The starting design is a nanobody that lays its three CDR loops across helix, strand and loop residues of its target, a muconolactone isomerase domain-containing protein from Avibacterium. Each effect below comes from modelling that interface, so structures and outcomes alike are computed, not measured.

Target: MSYFKLTRRLPIFSDVSLVIIDRIAKSEAQAKAYQQTRWRKAGEILTVAPMPERGFAVLIRGELGGFGKTWLYAVTQTEREAQKIAHHTAKAFPFLGVEIMPLNDMRLNSYFLTNETEGDK

Starting nanobody: EVQLVESGGGLVQAGGSLRLSCAASGSTSSIIVMRWYRQAPGKQRELVASINSYGYTAYVDSVKGRFTISRDNAENTLYLQMNSLKPEDTAVYYCWDYRSGSTDDDYWGQGTQVTVSS

Here is the predicted structure of the unmutated complex.
């Protein structure tokens, strides 16, 4: 089985934008339902793609344009892949922090879609 | 206890140099980015320089080529080497860091005055 990432474009400065992971769904059906809801309610364009169920998350952290935020940037199968991505990202955005953590870290739970996230019972 | 303590400020003639230091304490292994900011009288606090945990740096254009940010991870000390100082560099300089943890927090030092005379 695979999880599914919902990605969107985040403008940060001038002509610079990032593609970030907005949410993670445990099924394609859940991901597509969320994608459709965001389009209907707010006109937001999300992309759905498969991702591994286990691995490592790369986070971007810090203040950006007056918004102190953490963004989920990437998920990889191996720590080596995550380290490579984190290194390149830290070089591209020297004013931001970059951190790696296992995908099962409890601090990532808020990125996972649940029935609770949509007001489900 | 988390503290950021700046030192090295003072009065210097235009064209001179100063080196600012910021000693960090507390959960310093969780620091993911550190910065210098400055605030001149009557102005908003502005970013001067940034260094992340991978050692990559960024500078505001007005100080690029004159200022160098660096970090000593073993001593948890942030530096700002300021060369070719100009009167417009006169400000209170602040150390700042951002730390990851169960709650992400940023921390500020109290500042150190830099005065550049003509």
């Amino acid at each position: 089985m695979s999880y599914f990432k919902l990605t969107r474009r985040l403008p940060i400065f001038s002509d610079v934008s990032l593609v970030i992971i907005d949410r993670i769904a445990k099924s394609e059906a859940q991901a597509k339902a969320y994608q459709q809801t965001r389009w209907r309610k707010a006109g937001e364009i999300l992309t759905v793609a498969p991702m591994p169920e286990r691995g490592f998350a790369v986070l971007i952290r810090g203040e950006l344009g007056g918004f102190g935020k953490t963004w989920l940037y990437a998920v990889t199968q191996t720590e080596r892949e995550a380290q490579k991505i984190a290194h390149h990202t830290a070089k591209a955005f020297p004013f931001l922090g970059v951190e790696i953590m296992p995908l099962n870290d409890m601090r990532l739970n808020s990125y996972f879609l649940t029935n609770e996230t949509e007001g489900d019972k | 206890e988390v503290q950021l303590v700046e030192s090295g400020g003072g009065l210097v003639q235009a064209g001179g140099s100063l080196r600012l230091s910021c000693a960090a304490s507390g959960s310093t292994s969780s620091i993911i980015v550190m910065r210098w900011y400055r605030q001149a009288p009557g102005k908003q606090r502005e970013l001067v320089a940034s260094i992340n945990s991978y050692g990559y740096t960024a500078y505001v254009d007005s100080v690029k080529g004159r200022f160098t940010i660096s970090r000593d991870n073993a001593e948890n000390t942030l530096y700002l080497q300021m060369n070719s100082l100009k009167p417009e560099d006169t400000a209170v300089y602040y150390c700042w860091d951002y730390r990851s943890g169960s709650t992400d927090d940023d921390y500020w030092g109290q500042g150190t005055q830099v005065t550049v005379s003509s």

Numbering is sequential along each chain, not an antibody scheme. CDR1 rests on target R61 and G97, CDR2 covers the target's A86–K91 helix and the loop around P94, and CDR3 meets target R61, G62 and E99. Each step mutates the parent sequence, the best nanobody so far, and is compared with it.

## Step 1: I32T/Y56L

Does I32T/Y56L make this binder stickier? Prediction: no, far less sticky.

In the parent, I32 in CDR1 touches target R61 and G97, while Y56 in CDR2 hydrogen-bonds to target H87 and lies against A90, K91 and P94. The variant cannot be placed reliably, and either mutation could be responsible.

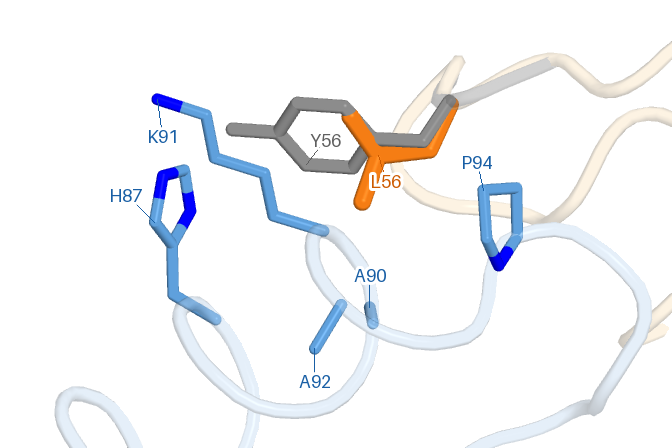
Y56L laid onto the parent's pose near target H87, K91 and P94, with the old side chain gray, the new one orange and target residues blue. The close-ups each come from a single predicted structure, whose polar contacts are dashed; only those that persist from model to model count as bonds in the text.

## Step 2: Y56R

Does Y56R help, hurt or make no difference? Prediction: it hurts greatly.

No dependable pose emerges. Arginine can donate hydrogen bonds, but it probably cannot replace tyrosine's ring against the target helix, and it brings positive charge near target K91.

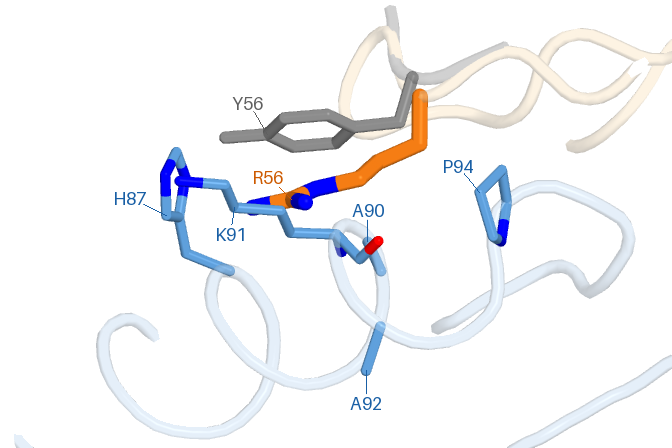
Y56R laid onto the parent's pose beside target H87, A90, K91 and P94.

## Step 3: S100Y/D104W

Is S100Y/D104W at least as good as the parent? Prediction: no, it falls far short.

In CDR3, S100 hydrogen-bonds to target E99 and D104 forms a salt bridge with target R61. With large aromatics replacing both, the pose becomes uncertain, perhaps through crowding or lost polar contacts.

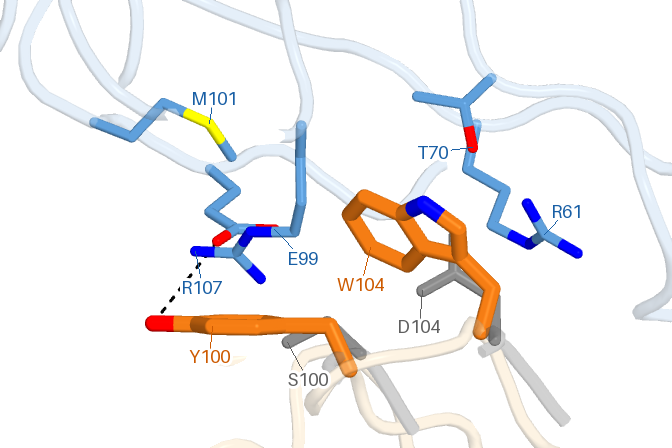
S100Y/D104W near target R61, T70, E99 and R107.

## Step 4: N52Y

Does N52Y outperform the parent at binding? Prediction: no, it underperforms badly.

The amide of N52 in CDR2 hydrogen-bonds to the target backbone at A90, P94 and L96. Tyrosine is probably too long to reproduce that network, and the variant finds no convincing placement.

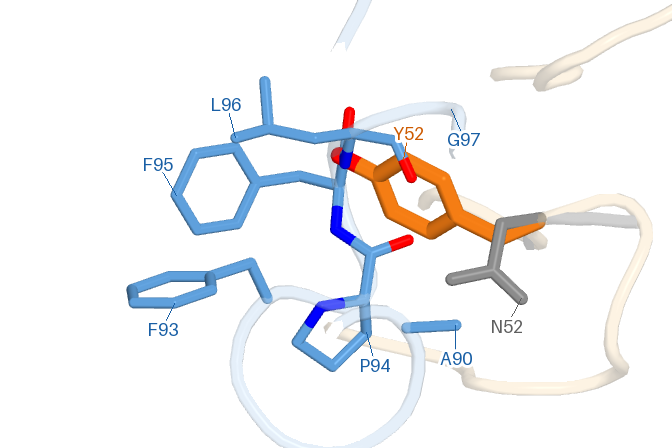
N52Y laid onto the parent's pose beside target A90, P94 and L96.

## Step 5: S50N

Does S50N weaken or strengthen the association? Prediction: it weakens it.

S50 in CDR2 sits against target F95. Asparagine leaves the pose in doubt, suggesting little room beside that ring.

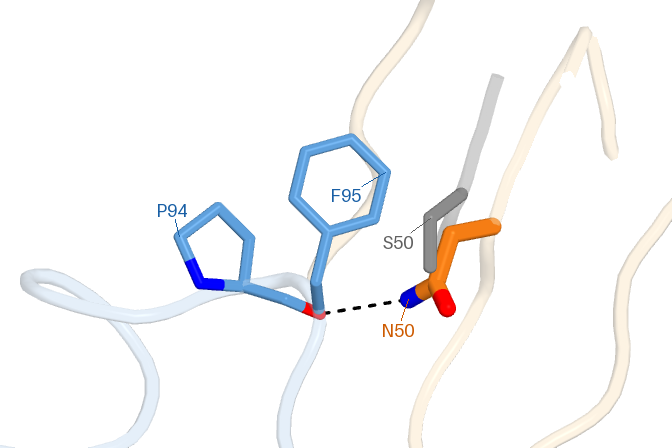
S50N beside target P94 and F95.

## Step 6: Y98I

Does Y98I make the binder stickier? Prediction: yes, stickier.

Y98 in CDR3 touches target R61 and G62, whereas isoleucine touches only R61. Binder N52 loses its hydrogen bond to target L96, and binder S100 now merely rests against target E99. These losses do not explain the gain, though a compact hydrophobic group may fit R61's aliphatic stem better. Y98I joins the parent sequence.

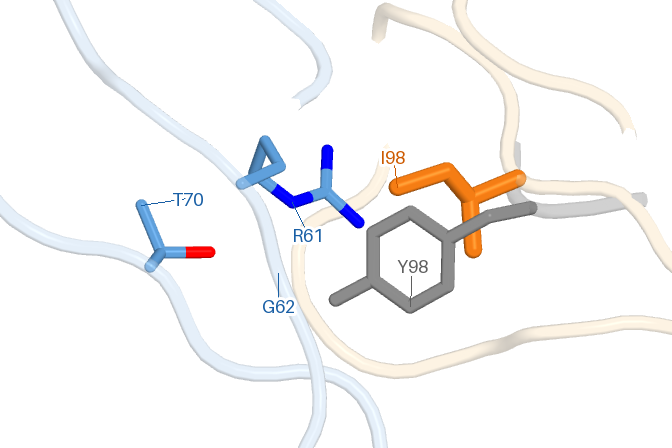
Y98I beside target R61, G62 and T70.

## Step 7: A58G

Is A58G helpful, harmful or neutral? Prediction: helpful.

A58 in CDR2 presses on target P94, while glycine only grazes P94 and F95. Binder S100 also eases away from target E99. Removing the methyl group may let CDR2 settle more comfortably, but no gained contact shows this. A58G is carried forward alongside Y98I.

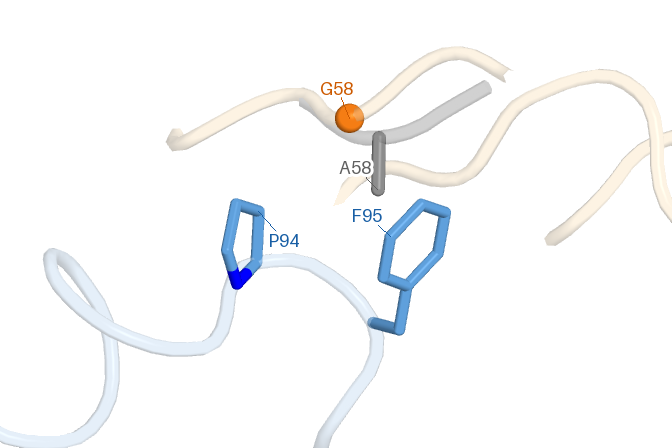
A58G next to target P94 and F95.

## Step 8: I98W

Does I98W at least match the parent? Prediction: no, it falls short.

Tryptophan reaches beyond target R61 to G62, G68 and K69, and binder D104 regains its salt bridge with R61. However, the backbone of binder R99 loses a hydrogen bond to R61. The bulky ring may displace CDR3, so more contact need not mean a better fit.

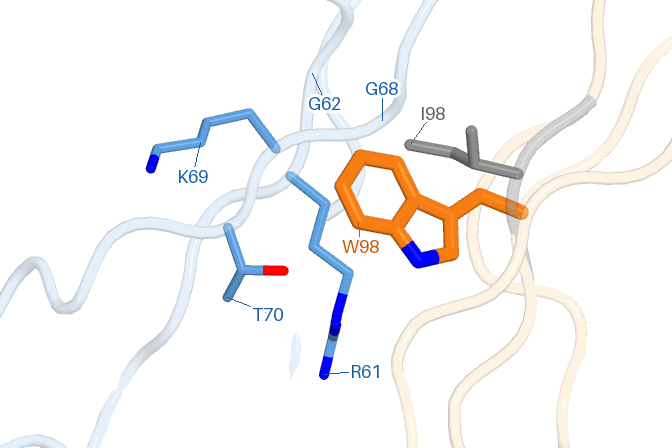
I98W among target R61, G62, G68 and K69.

## Step 9: Y56D

Does Y56D bind better than the parent? Prediction: no, far worse.

Y56 still hydrogen-bonds to target H87 and covers A90 and K91 in the parent. Aspartate yields no trustworthy pose despite the nearby lysine. With both charges faring poorly here, the ring's shape and reach probably matter more.

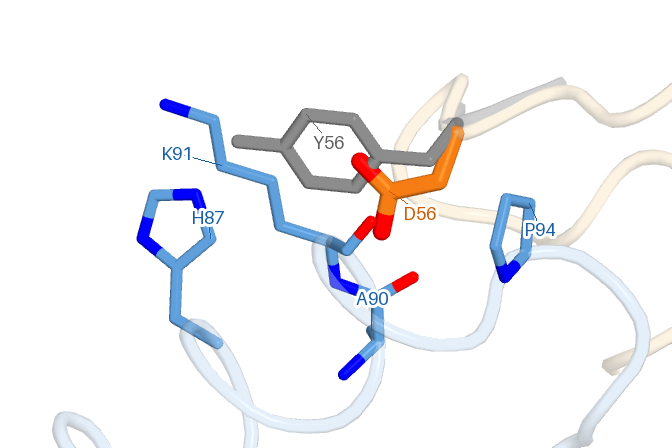
Y56D laid onto the parent's pose near target H87, A90 and K91.

## Step 10: S50R

Is the association stronger or weaker with S50R? Prediction: much weaker.

By now S50 hydrogen-bonds to the backbone of target P94 as well as touching F95. Arginine, like asparagine, leaves the pose unresolved, consistent with a tight space suited to a small side chain.

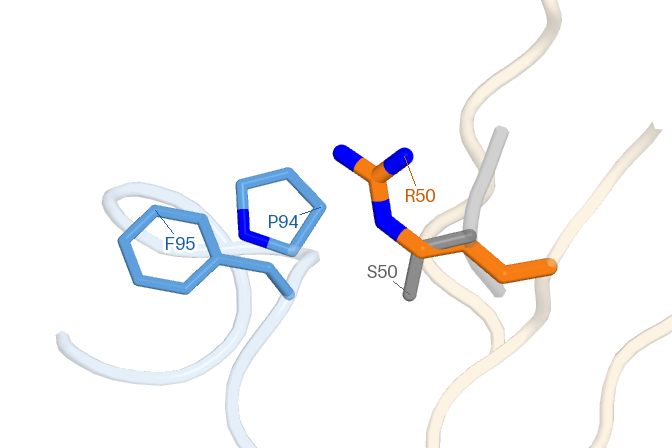
S50R beside target P94 and F95.

## Step 11: D104S

Is the binder stickier with D104S? Prediction: no, about equally sticky.

In this parent, D104 lies against target G68 and K69 and hydrogen-bonds to T70's side chain and backbone. Serine only brushes that region, so those contacts and the negative charge appear dispensable. The parent keeps D104.

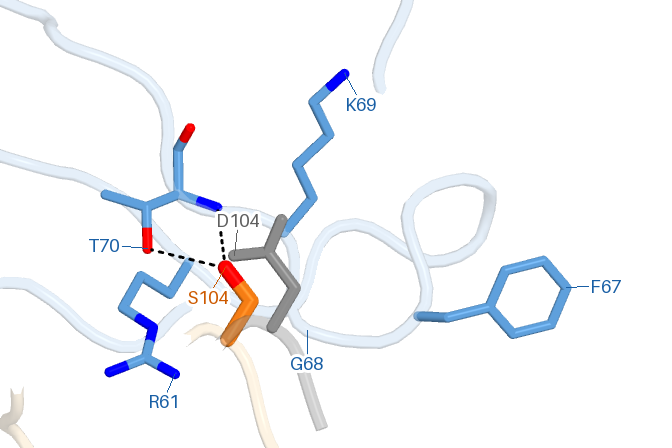
D104S near target R61, G68, K69 and T70.

## Step 12: Y59M/S100N

Does Y59M/S100N help, hurt or change nothing? Prediction: it hurts.

Binder position 59 in CDR2 skims target F95 before and after, and position 100 likewise stays at the fringe of target R61, E99 and R107. The contacts do not explain the decline.

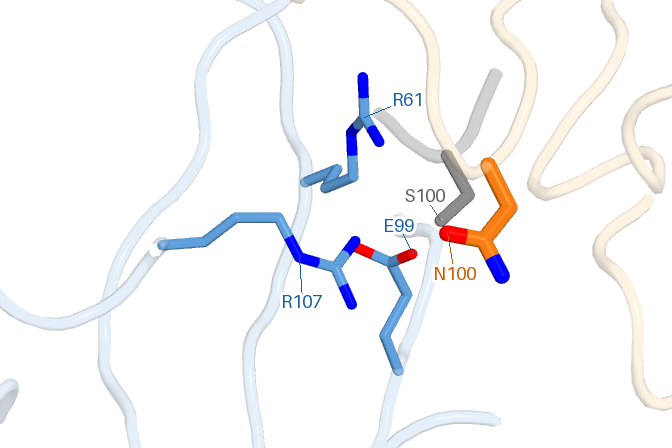
S100N near target R61, E99 and R107.

## Step 13: D104L

Does D104L clear the bar set by the parent? Prediction: no, it falls short.

Leucine gives up aspartate's contacts with target G68, K69 and T70 and only grazes R61, although binder G101 gains a backbone hydrogen bond to target R107. Since serine is tolerated, hydrophobic bulk in polar surroundings is the likelier problem.

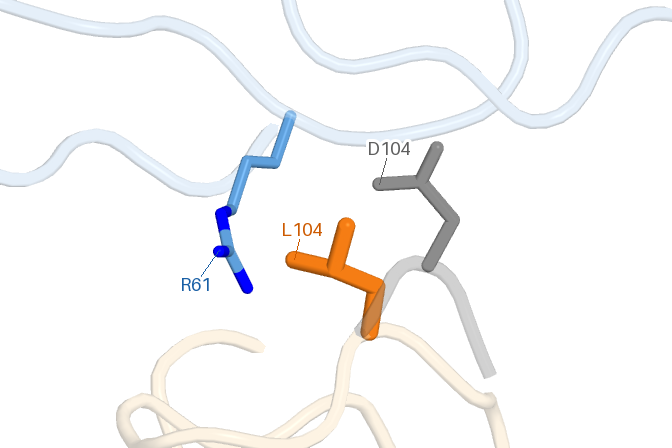
D104L near target R61, with the old binder laid onto the new pose.

## Step 14: I32D/Y59R

Does I32D/Y59R outperform the parent? Prediction: no, it underperforms by a wide margin.

D32 turns isoleucine's packing on target R61 into a salt bridge and still touches G97, while R59, like tyrosine, hardly meets target F95. CDR3's bonding changes too: binder G101 and T103 gain backbone hydrogen bonds to target G68 and G66, but binder R99 and D104 lose their bonds to target R61 and T70. That rearrangement may outweigh the salt bridge, though neither mutation is isolated.

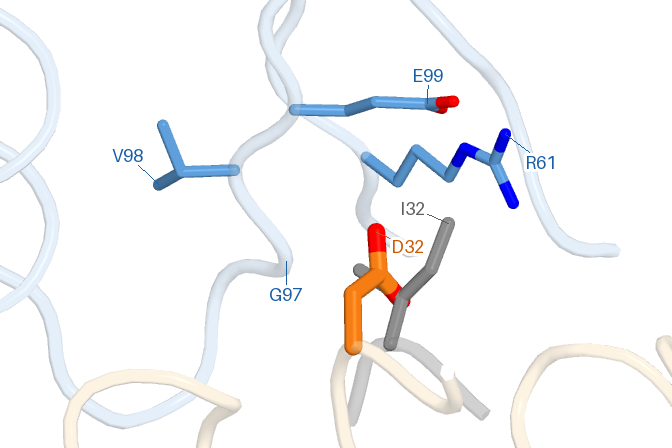
I32D beside target R61, G97 and E99.

## Step 15: I32L/I51V

Does I32L/I51V weaken or strengthen the association? Prediction: it strengthens it.

Leucine keeps isoleucine's contact with target G97 and trades R61 for E99. Position 51 in CDR2 only skirts target P94 with either residue. Leucine may fit the target strand better, but the credit cannot be divided. Both mutations enter the parent sequence.

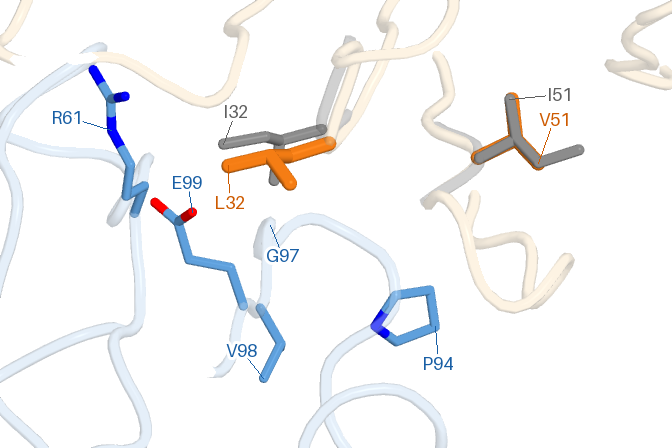
I32L/I51V with target R61, P94, G97 and E99.

## Step 16: Y56D/I98F

Does Y56D/I98F make the binder stickier? Prediction: no, far less sticky.

The pair replaces the tyrosine on target H87, A90, K91 and P94 and the isoleucine on target R61, and no reliable pose results. Y56D is already damaging alone, so this says little about phenylalanine.

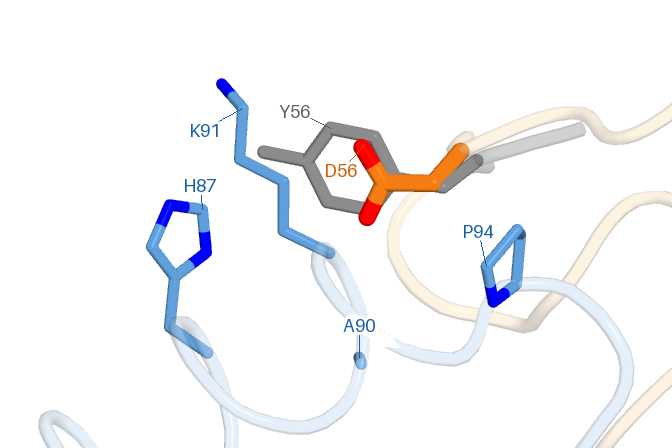
Y56D near target H87, A90, K91 and P94.

## What this target wants

The best design carries I32L/I51V/A58G/Y98I. It is predicted to bind far better than the start, with a confidently modelled interface.

Final nanobody: EVQLVESGGGLVQAGGSLRLSCAASGSTSSILVMRWYRQAPGKQRELVASVNSYGYTGYVDSVKGRFTISRDNAENTLYLQMNSLKPEDTAVYYCWDIRSGSTDDDYWGQGTQVTVSS

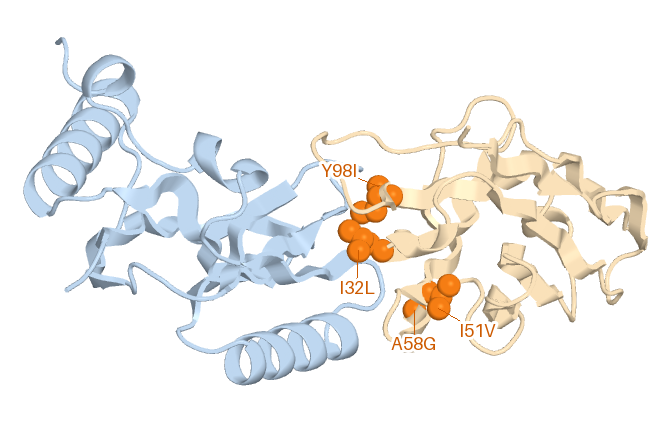
The final complex, with the target pale blue, the binder pale orange and side chains that differ from the start as orange spheres.

The predictions favor a CDR2 that fits closely to the target's helix and following loop: tyrosine at binder position 56 against target H87 to P94, asparagine at 52 bonding to the target backbone, a small serine at 50 beside target F95, and glycine at 58. They also favor compact isoleucine at 98 against target R61 and, tested only together with V51, leucine at 32 over target G97 and E99. Position 104 accepts aspartate or serine.

In the final model, binder R35 also bonds to the backbone of target G62 and F95, binder Y54 lies on the helix, and binder Y37, W96 and W108 gather around target F67, although no step tests these residues.

The predictions argue against charge at binder position 56, larger side chains at 50 or 52, tyrosine or tryptophan at 98, and hydrophobic bulk at 104. An added contact or salt bridge is no guarantee of improvement.